Designing a nanobody against bacterial ribosomal protein bS18

This site asks a binder to cover a greasy patch of leucine, proline and isoleucine while also satisfying exposed backbone groups and a charged, mostly basic rim. The target is bS18, a protein of the bacterial small ribosomal subunit, and the binder is a 123-residue nanobody. Every structure and outcome here is computed, with no assay behind it.

Target sequence: MAKKQRQKRRRDKRSGAGPTKRKPCPFCRDKIDTVDYRDAEGLRRFLSDKGKIRSSRVTGCCRRHQSQLARAIKRARELALLPYVIEK

Starting nanobody: QVQLQESGGGLVQAGSSLRLACAATGSISKISAMGWYRQAPGKQRGMVAIITKKDIIDYADSVKGRFTISRDNAKNTVYLQMNSLKPEDTATYYCHARQQYYYSGRWQTYGYWGQGTQVTVSS

In silico complex, binder last:
Amino acid sequence: MAKKQRQKRRRDKRSGAGPTKRKPCPFCRDKIDTVDYRDAEGLRRFLSDKGKIRSSRVTGCCRRHQSQLARAIKRARELALLPYVIEK
Amino acid sequence: QVQLQESGGGLVQAGSSLRLACAATGSISKISAMGWYRQAPGKQRGMVAIITKKDIIDYADSVKGRFTISRDNAKNTVYLQMNSLKPEDTATYYCHARQQYYYSGRWQTYGYWGQGTQVTVSS
């Protein structure tokens, strides 16, 4: 007897366990379409103590917003709104 | 601590000019940038103009060509010359200063705000 039906039930259990652990992107949660480089206070939380941009695993940002975040922080650094990285 | 004192707001007719000033006092040696933000009723506070201590300048698109930011280092004062004022420029204008320095293994970053000055542009 083929276990095709039981495989689908096990796949349903497995797929129900997988994607439900994703955390929402903070920008998507707040319905922010575009990351604003001019909001230095809001962006500072995405930098480490030495000024590195925190990874998307830490920030929870989706791919689109993480890319926007990196560009916004780079521009804000040019405007002296956020710090550059300190290596030592 | 940095204290910011704004002046120069008022009620004017469209097409008029105003000049805002913001004098900084206190621990000003570590100020990396100063600028102007504005907030109209029902809107979020948005950047108008920024000038860095290295004289890098940025403007909001809505004010380019009409507003000019400048600095007098001797007075530790930043100015915003606002020409060709429009009713949509009506807002409370806030002076902002960024202070950044590296200390004890981390960046110390602070933002300071003035109390705001009202600019009202009537038709």

Numbering runs sequentially along each chain, without an antibody scheme. Each design modifies the parent, meaning the best sequence so far, and swap positions always belong to the binder.

The first design swaps R to F at position 98 in CDR3, where the arginine lies against target L81 and hydrogen bonds to its backbone. Were the binder to take on this swap, the predicted result would be essentially no change in binding. F98 still rests on L81, though the hydrogen bond goes, as does binder T109's contact with target P83. Covering the leucine seems to be enough. The parent stays.

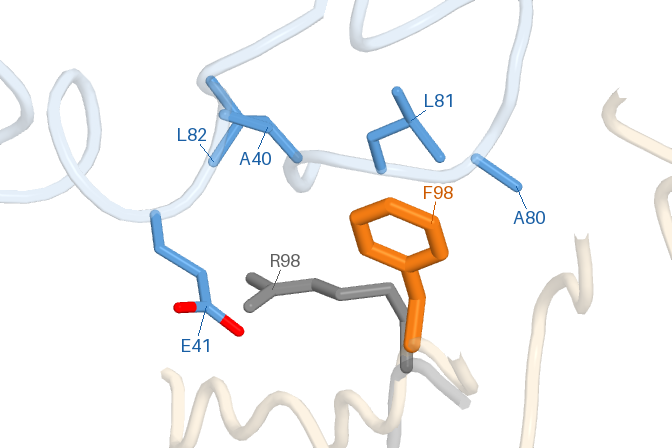
R to F at position 98 near target A80, L81 and L82, with the old side chain gray, the new one orange and target residues blue. Here and below, any dashes link polar atoms that lie close in one sampled model; the text counts only contacts that most of the models share.

Next is A to L at position 33 in CDR1, where the alanine grazes target L79 and A80. If you make this swap, predicted binding goes down. The model cannot place the variant reliably, so I can only infer that leucine needs more room than there is, even beside hydrophobic neighbors.

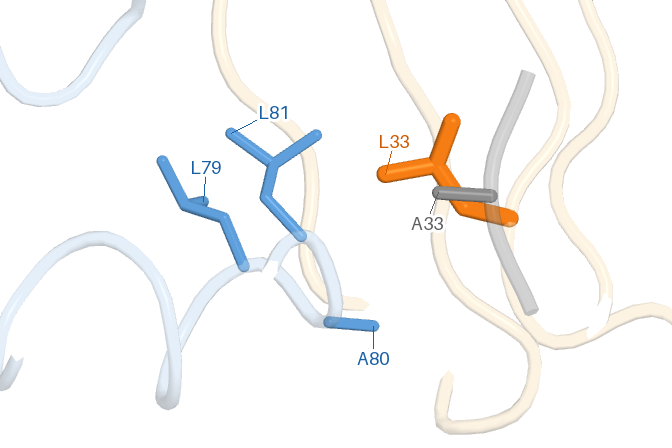
A to L at position 33, with target L79, A80 and L81.

G to W at position 105 replaces a CDR3 glycine that brushes target D49 and K50. In this variant, the bond with the target is predicted to be weaker than in the parent. No dependable binding geometry emerges. The loop may need glycine's backbone freedom, or may simply lack space for an indole ring.

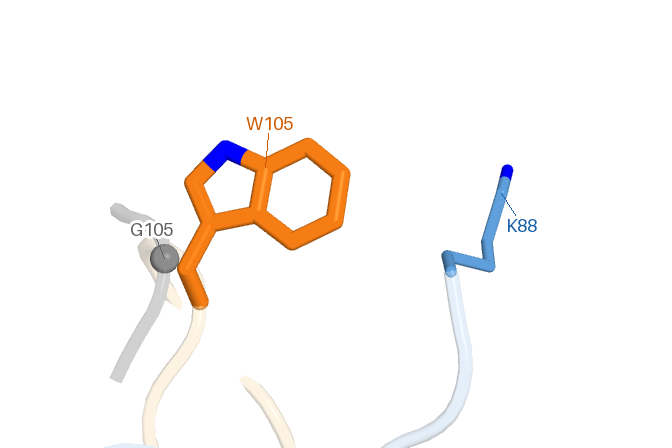
G to W at position 105, with target K88.

Another design pairs S to T at position 32 with T to S at position 109. S32 hydrogen bonds to the backbone of target A80, and T109 sits against target P83. With both swaps, the binder appears in the model to bind less tightly. Its placement becomes uncertain. Both hydroxyls survive, which suggests that shape matters, but either the added methyl or the missing one could be responsible.

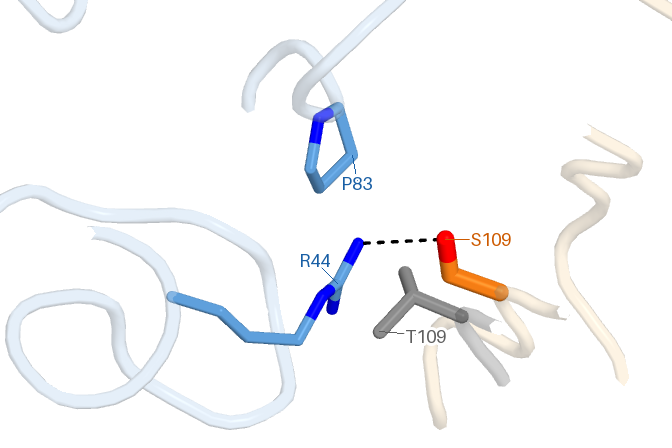
T to S at position 109, with target R44 and P83.

W to R at position 107 changes a CDR3 residue that lies across target K50, P83 and I86 and hydrogen bonds to the backbones of D49 and Y84. Bearing this swap, the binder is predicted to bind much less strongly. There is no trustworthy complex to inspect. Arginine probably cannot replace the broad ring, and it brings positive charge close to target R44 and K50.

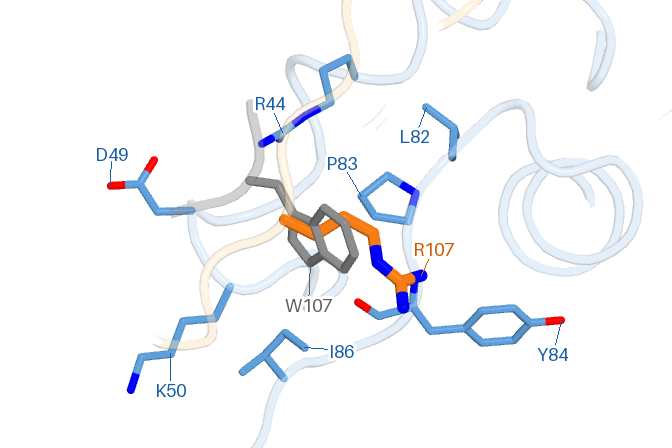
W to R at position 107, laid onto the parent's pose, with target R44, D49, K50, P83 and I86.

The next design combines Q to M at position 100 and Y to M at position 102, both in CDR3. Q100 hydrogen bonds to the backbone of target A80 and contacts L82 and P83, while Y102 leans on target I86. Were the binder to take on both, the expected result would be about the same binding. M100 loses the hydrogen bond but touches A80, L82 and P83, and M102 keeps I86. Flexible nonpolar chains appear adequate here, though the two effects could offset each other. The starting sequence remains the parent.

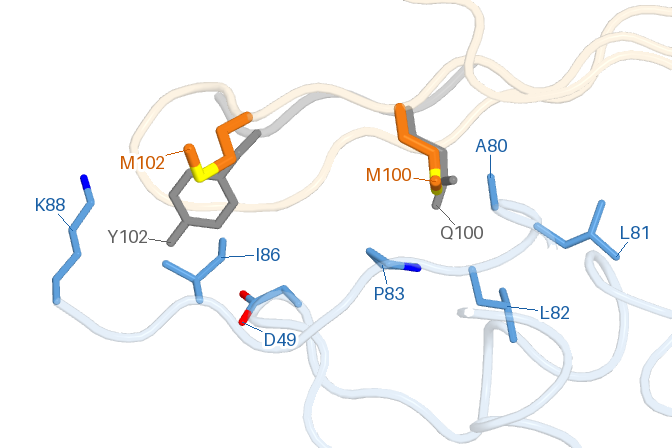
Q to M at position 100 and Y to M at position 102, with target A80, L82, P83 and I86.

Q to H at position 100 revisits that glutamine and its contacts with target A80, L82 and P83. If you make this swap alone, predicted binding goes up. H100 keeps the hydrogen bond and both packing partners, while binder R98 loses its hydrogen bond to target L81 and T109 leaves P83. The contacts do not explain the gain, although a rigid ring may do glutamine's job with less flexibility to surrender. This becomes the parent, and in its model binder T109 hydrogen bonds to target R44 while S32 only skims A80.

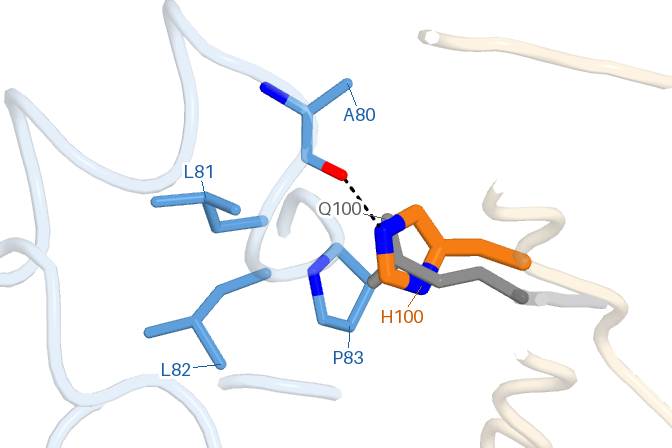
Q to H at position 100, with target A80, L81, L82 and P83.

Now come R to P at position 106 and W to Y at position 107. R106 rests on target D49. In this parent, W107 covers target K50, P83, Y84 and I86, with hydrogen bonds to R44 and the backbones of D49, K50 and Y84. In the double variant, the modelled bond with the target is weaker than in the parent. The nanobody shifts: P106 just reaches K88, and Y107 lies against R44, P83 and I86 without those hydrogen bonds. Binder D58 also loses its salt bridge to target R75, and H100 its hold on A80 and L82. Proline's constrained backbone, the smaller ring, or both could be the cause.

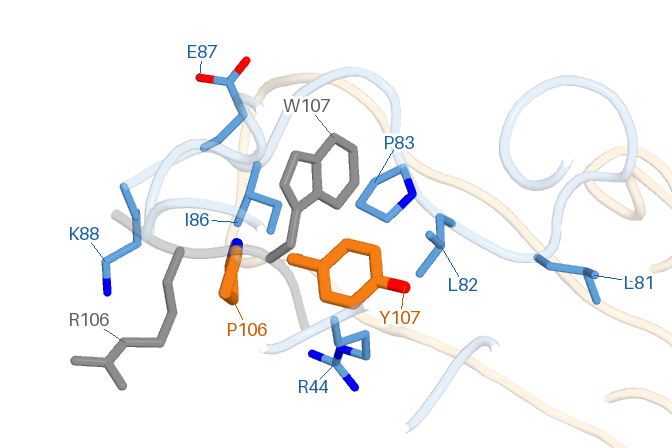
R to P at position 106 and W to Y at position 107, with target R44, P83, I86 and K88.

Q to R at position 108 alters a CDR3 residue that hardly reaches target R44. With this swap, the binder appears in the prediction to bind about as tightly. R108 finds no consistent partner, so its charge probably sits in solvent. Binder H100 gains contact with target A80, and T109 loses its hydrogen bond to R44. The swap is not carried forward.

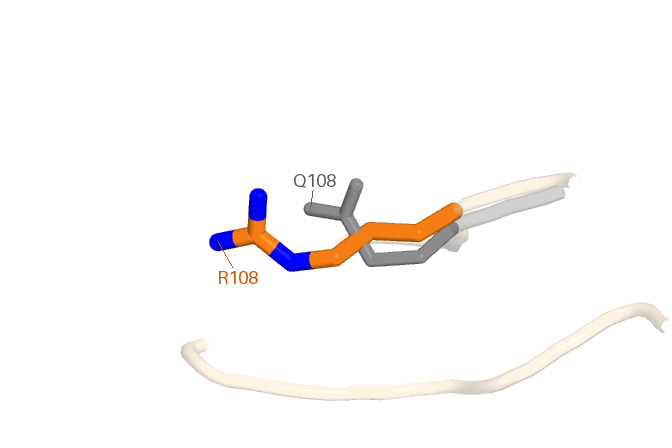
Q to R at position 108, with no target residue close enough to draw.

S to T at position 32 returns, now with I to V at position 50 in CDR2. S32 skims target A80, and I50 presses on target L81. Bearing these swaps, the binder is computed to bind far less strongly. T32 still skims A80, but V50 leaves L81 and merely brushes L79. Binder H100 gains a hydrogen bond to the L81 backbone, and T109 loses its own to R44. Shortening the isoleucine plausibly uncovers L81, but T32 has now featured in two losing pairs, so neither swap can take sole blame.

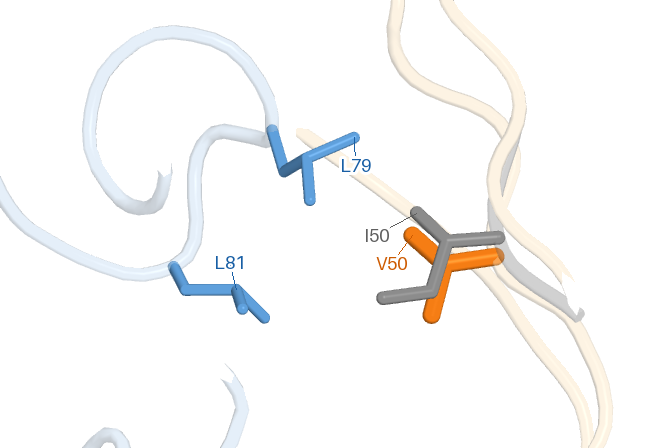
I to V at position 50, with target L79 and L81.

R to Q at position 98 changes the arginine that, in this parent, simply rests on target L81. Were the binder to take on this swap, the predicted result would be a large loss of binding. The model finds no reliable placement. Since phenylalanine was tolerated in the starting sequence, the likely need is for enough side chain to cover L81, which the shorter, polar glutamine may not supply.

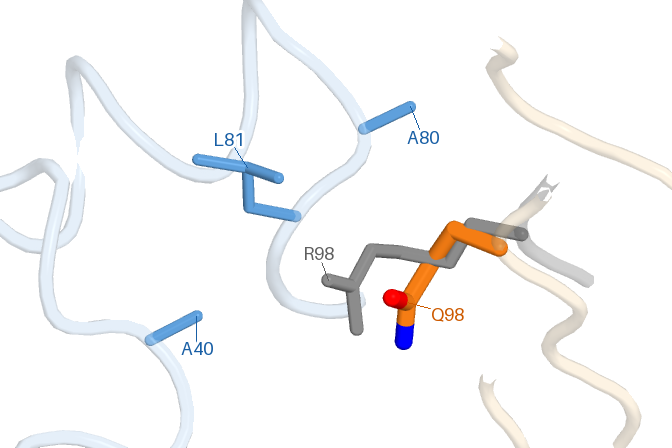
R to Q at position 98, with target A40, A80 and L81.

R to L at position 106 replaces the arginine lying against target D49. If you make this swap, expected binding goes down. L106 only grazes D49, and binder W107 loses its hydrogen bonds to the D49 and K50 backbones along with its packing on Y84. A long, positive side chain suits an aspartate, and it may also steady the neighboring tryptophan.

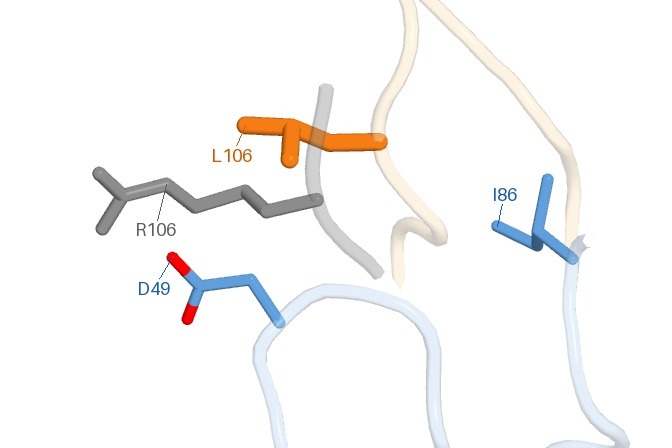
R to L at position 106, with target D49 and I86.

W to Q at position 107 again replaces the tryptophan spanning target R44, D49, K50, P83, Y84 and I86. In this variant, the predicted bond with the target is weaker than in the parent. Q107 keeps P83, I86 and the hydrogen bond to the Y84 backbone, but its other contacts go, as does binder T109's hydrogen bond to R44. An amide can apparently stand in for the indole's hydrogen bond donor, but not for its area.

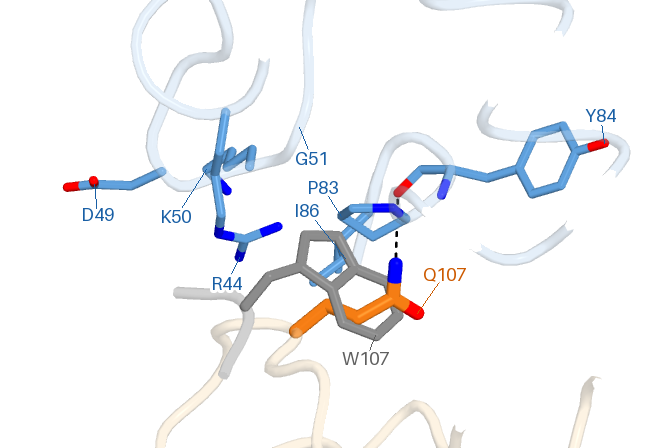
W to Q at position 107, with target R44, D49, K50, P83, Y84 and I86.

T to H at position 109 exchanges the threonine that hydrogen bonds to target R44. With this swap, the binder appears in the model to bind far less tightly. Its position on the target is no longer well defined. The design with R108 lost that hydrogen bond at no evident cost, so crowding by the ring is the likelier explanation.

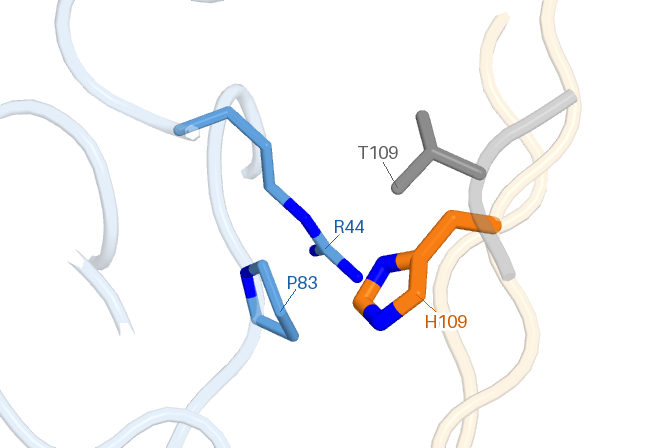
T to H at position 109, laid onto the parent's pose, with target R44 and P83.

Y to F at position 102 comes together with G to Q at position 111, both in CDR3. Y102 lies against target K50 and I86, while G111 has no consistent contact. Bearing both swaps, the binder is predicted to bind more strongly. F102 keeps both partners, Q111 lightly touches target E41, and binder R98 regains its hydrogen bond to the L81 backbone. A more nonpolar ring may suit I86, or replacing glycine may stiffen the loop, but the effects cannot be separated. Both swaps enter the parent.

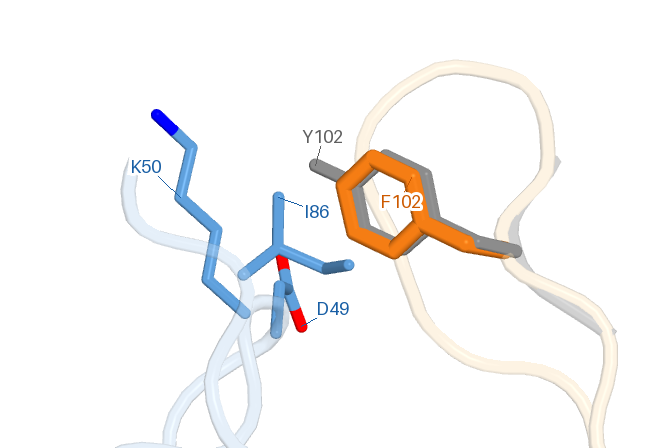
Y to F at position 102, with target D49, K50 and I86.

Q to R at position 99 changes a CDR3 residue with no lasting target contact. Were the binder to take on this swap, the computed result would be no real change in binding. R99 finds no partner either, probably because it points away from the interface. The parent stays.

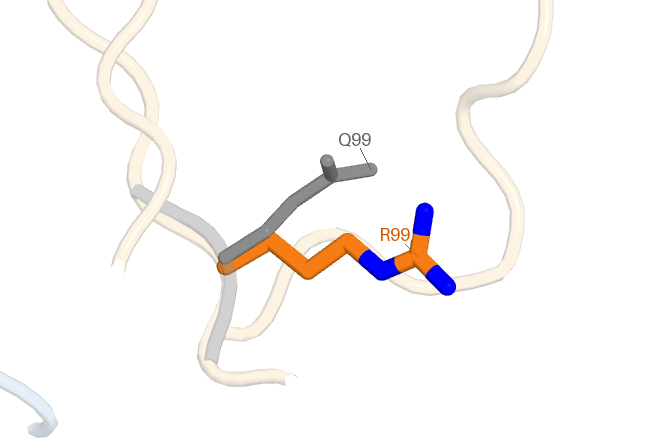
Q to R at position 99, with no target residue close enough to draw.

S to D at position 32 replaces the CDR1 serine that skims target A80. If you make this swap, predicted binding goes up. D32 touches A80 just as lightly, and binder W107 loses its packing on target Y84, so the contacts do not account for the gain. A negative charge may help at a distance against such a basic target. The swap is kept.

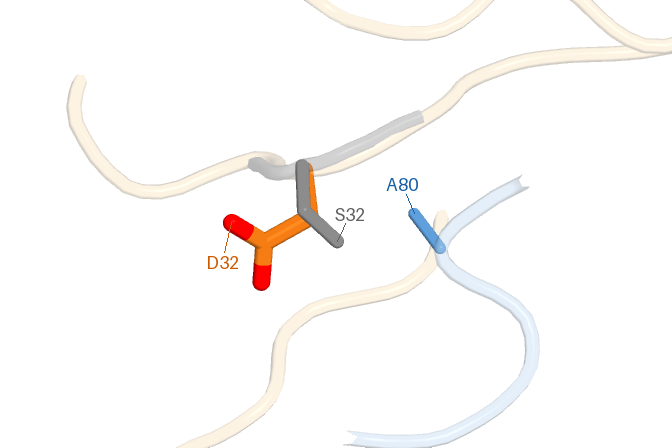
S to D at position 32, with target A80.

That design is the best overall, carrying D32, H100, F102 and Q111. It is predicted to bind far better than the start, though confidence in its modelled interface is only moderate.

Final nanobody: QVQLQESGGGLVQAGSSLRLACAATGSISKIDAMGWYRQAPGKQRGMVAIITKKDIIDYADSVKGRFTISRDNAKNTVYLQMNSLKPEDTATYYCHARQHYFYSGRWQTYQYWGQGTQVTVSS

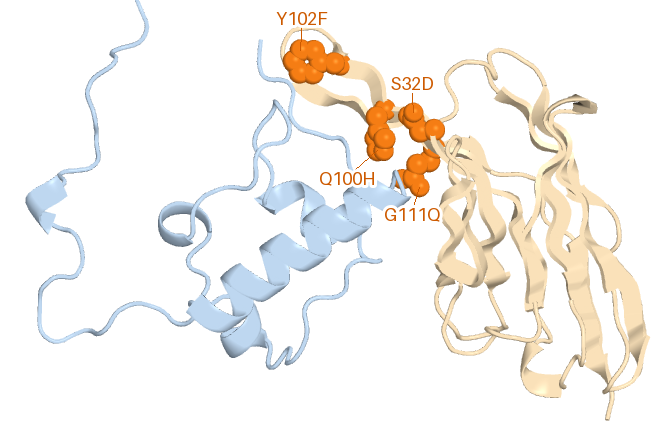
The final complex, with the target pale blue, the binder pale orange and side chains that differ from the start as orange spheres.

The predictions favor a binder that covers the target's stretch from L79 to I86 while hydrogen bonding to its backbone. On the binder, that means W107 across P83 and I86, a large side chain at 98 on L81, and histidine at 100 to pack and bond at once. They also favor arginine at 106 beside target D49 and aspartate at 32, with F102 and Q111 supported only as a pair. Binder I50 on target L81 looks worth keeping, as do D58 and D61, which were never varied but form salt bridges to target R38 and, for D58, R75. Arginine at 99 or 108 adds nothing. Avoid extra bulk at 33, 105 and 109, glutamine at 98 and replacing the tryptophan, and treat threonine at 32 with caution.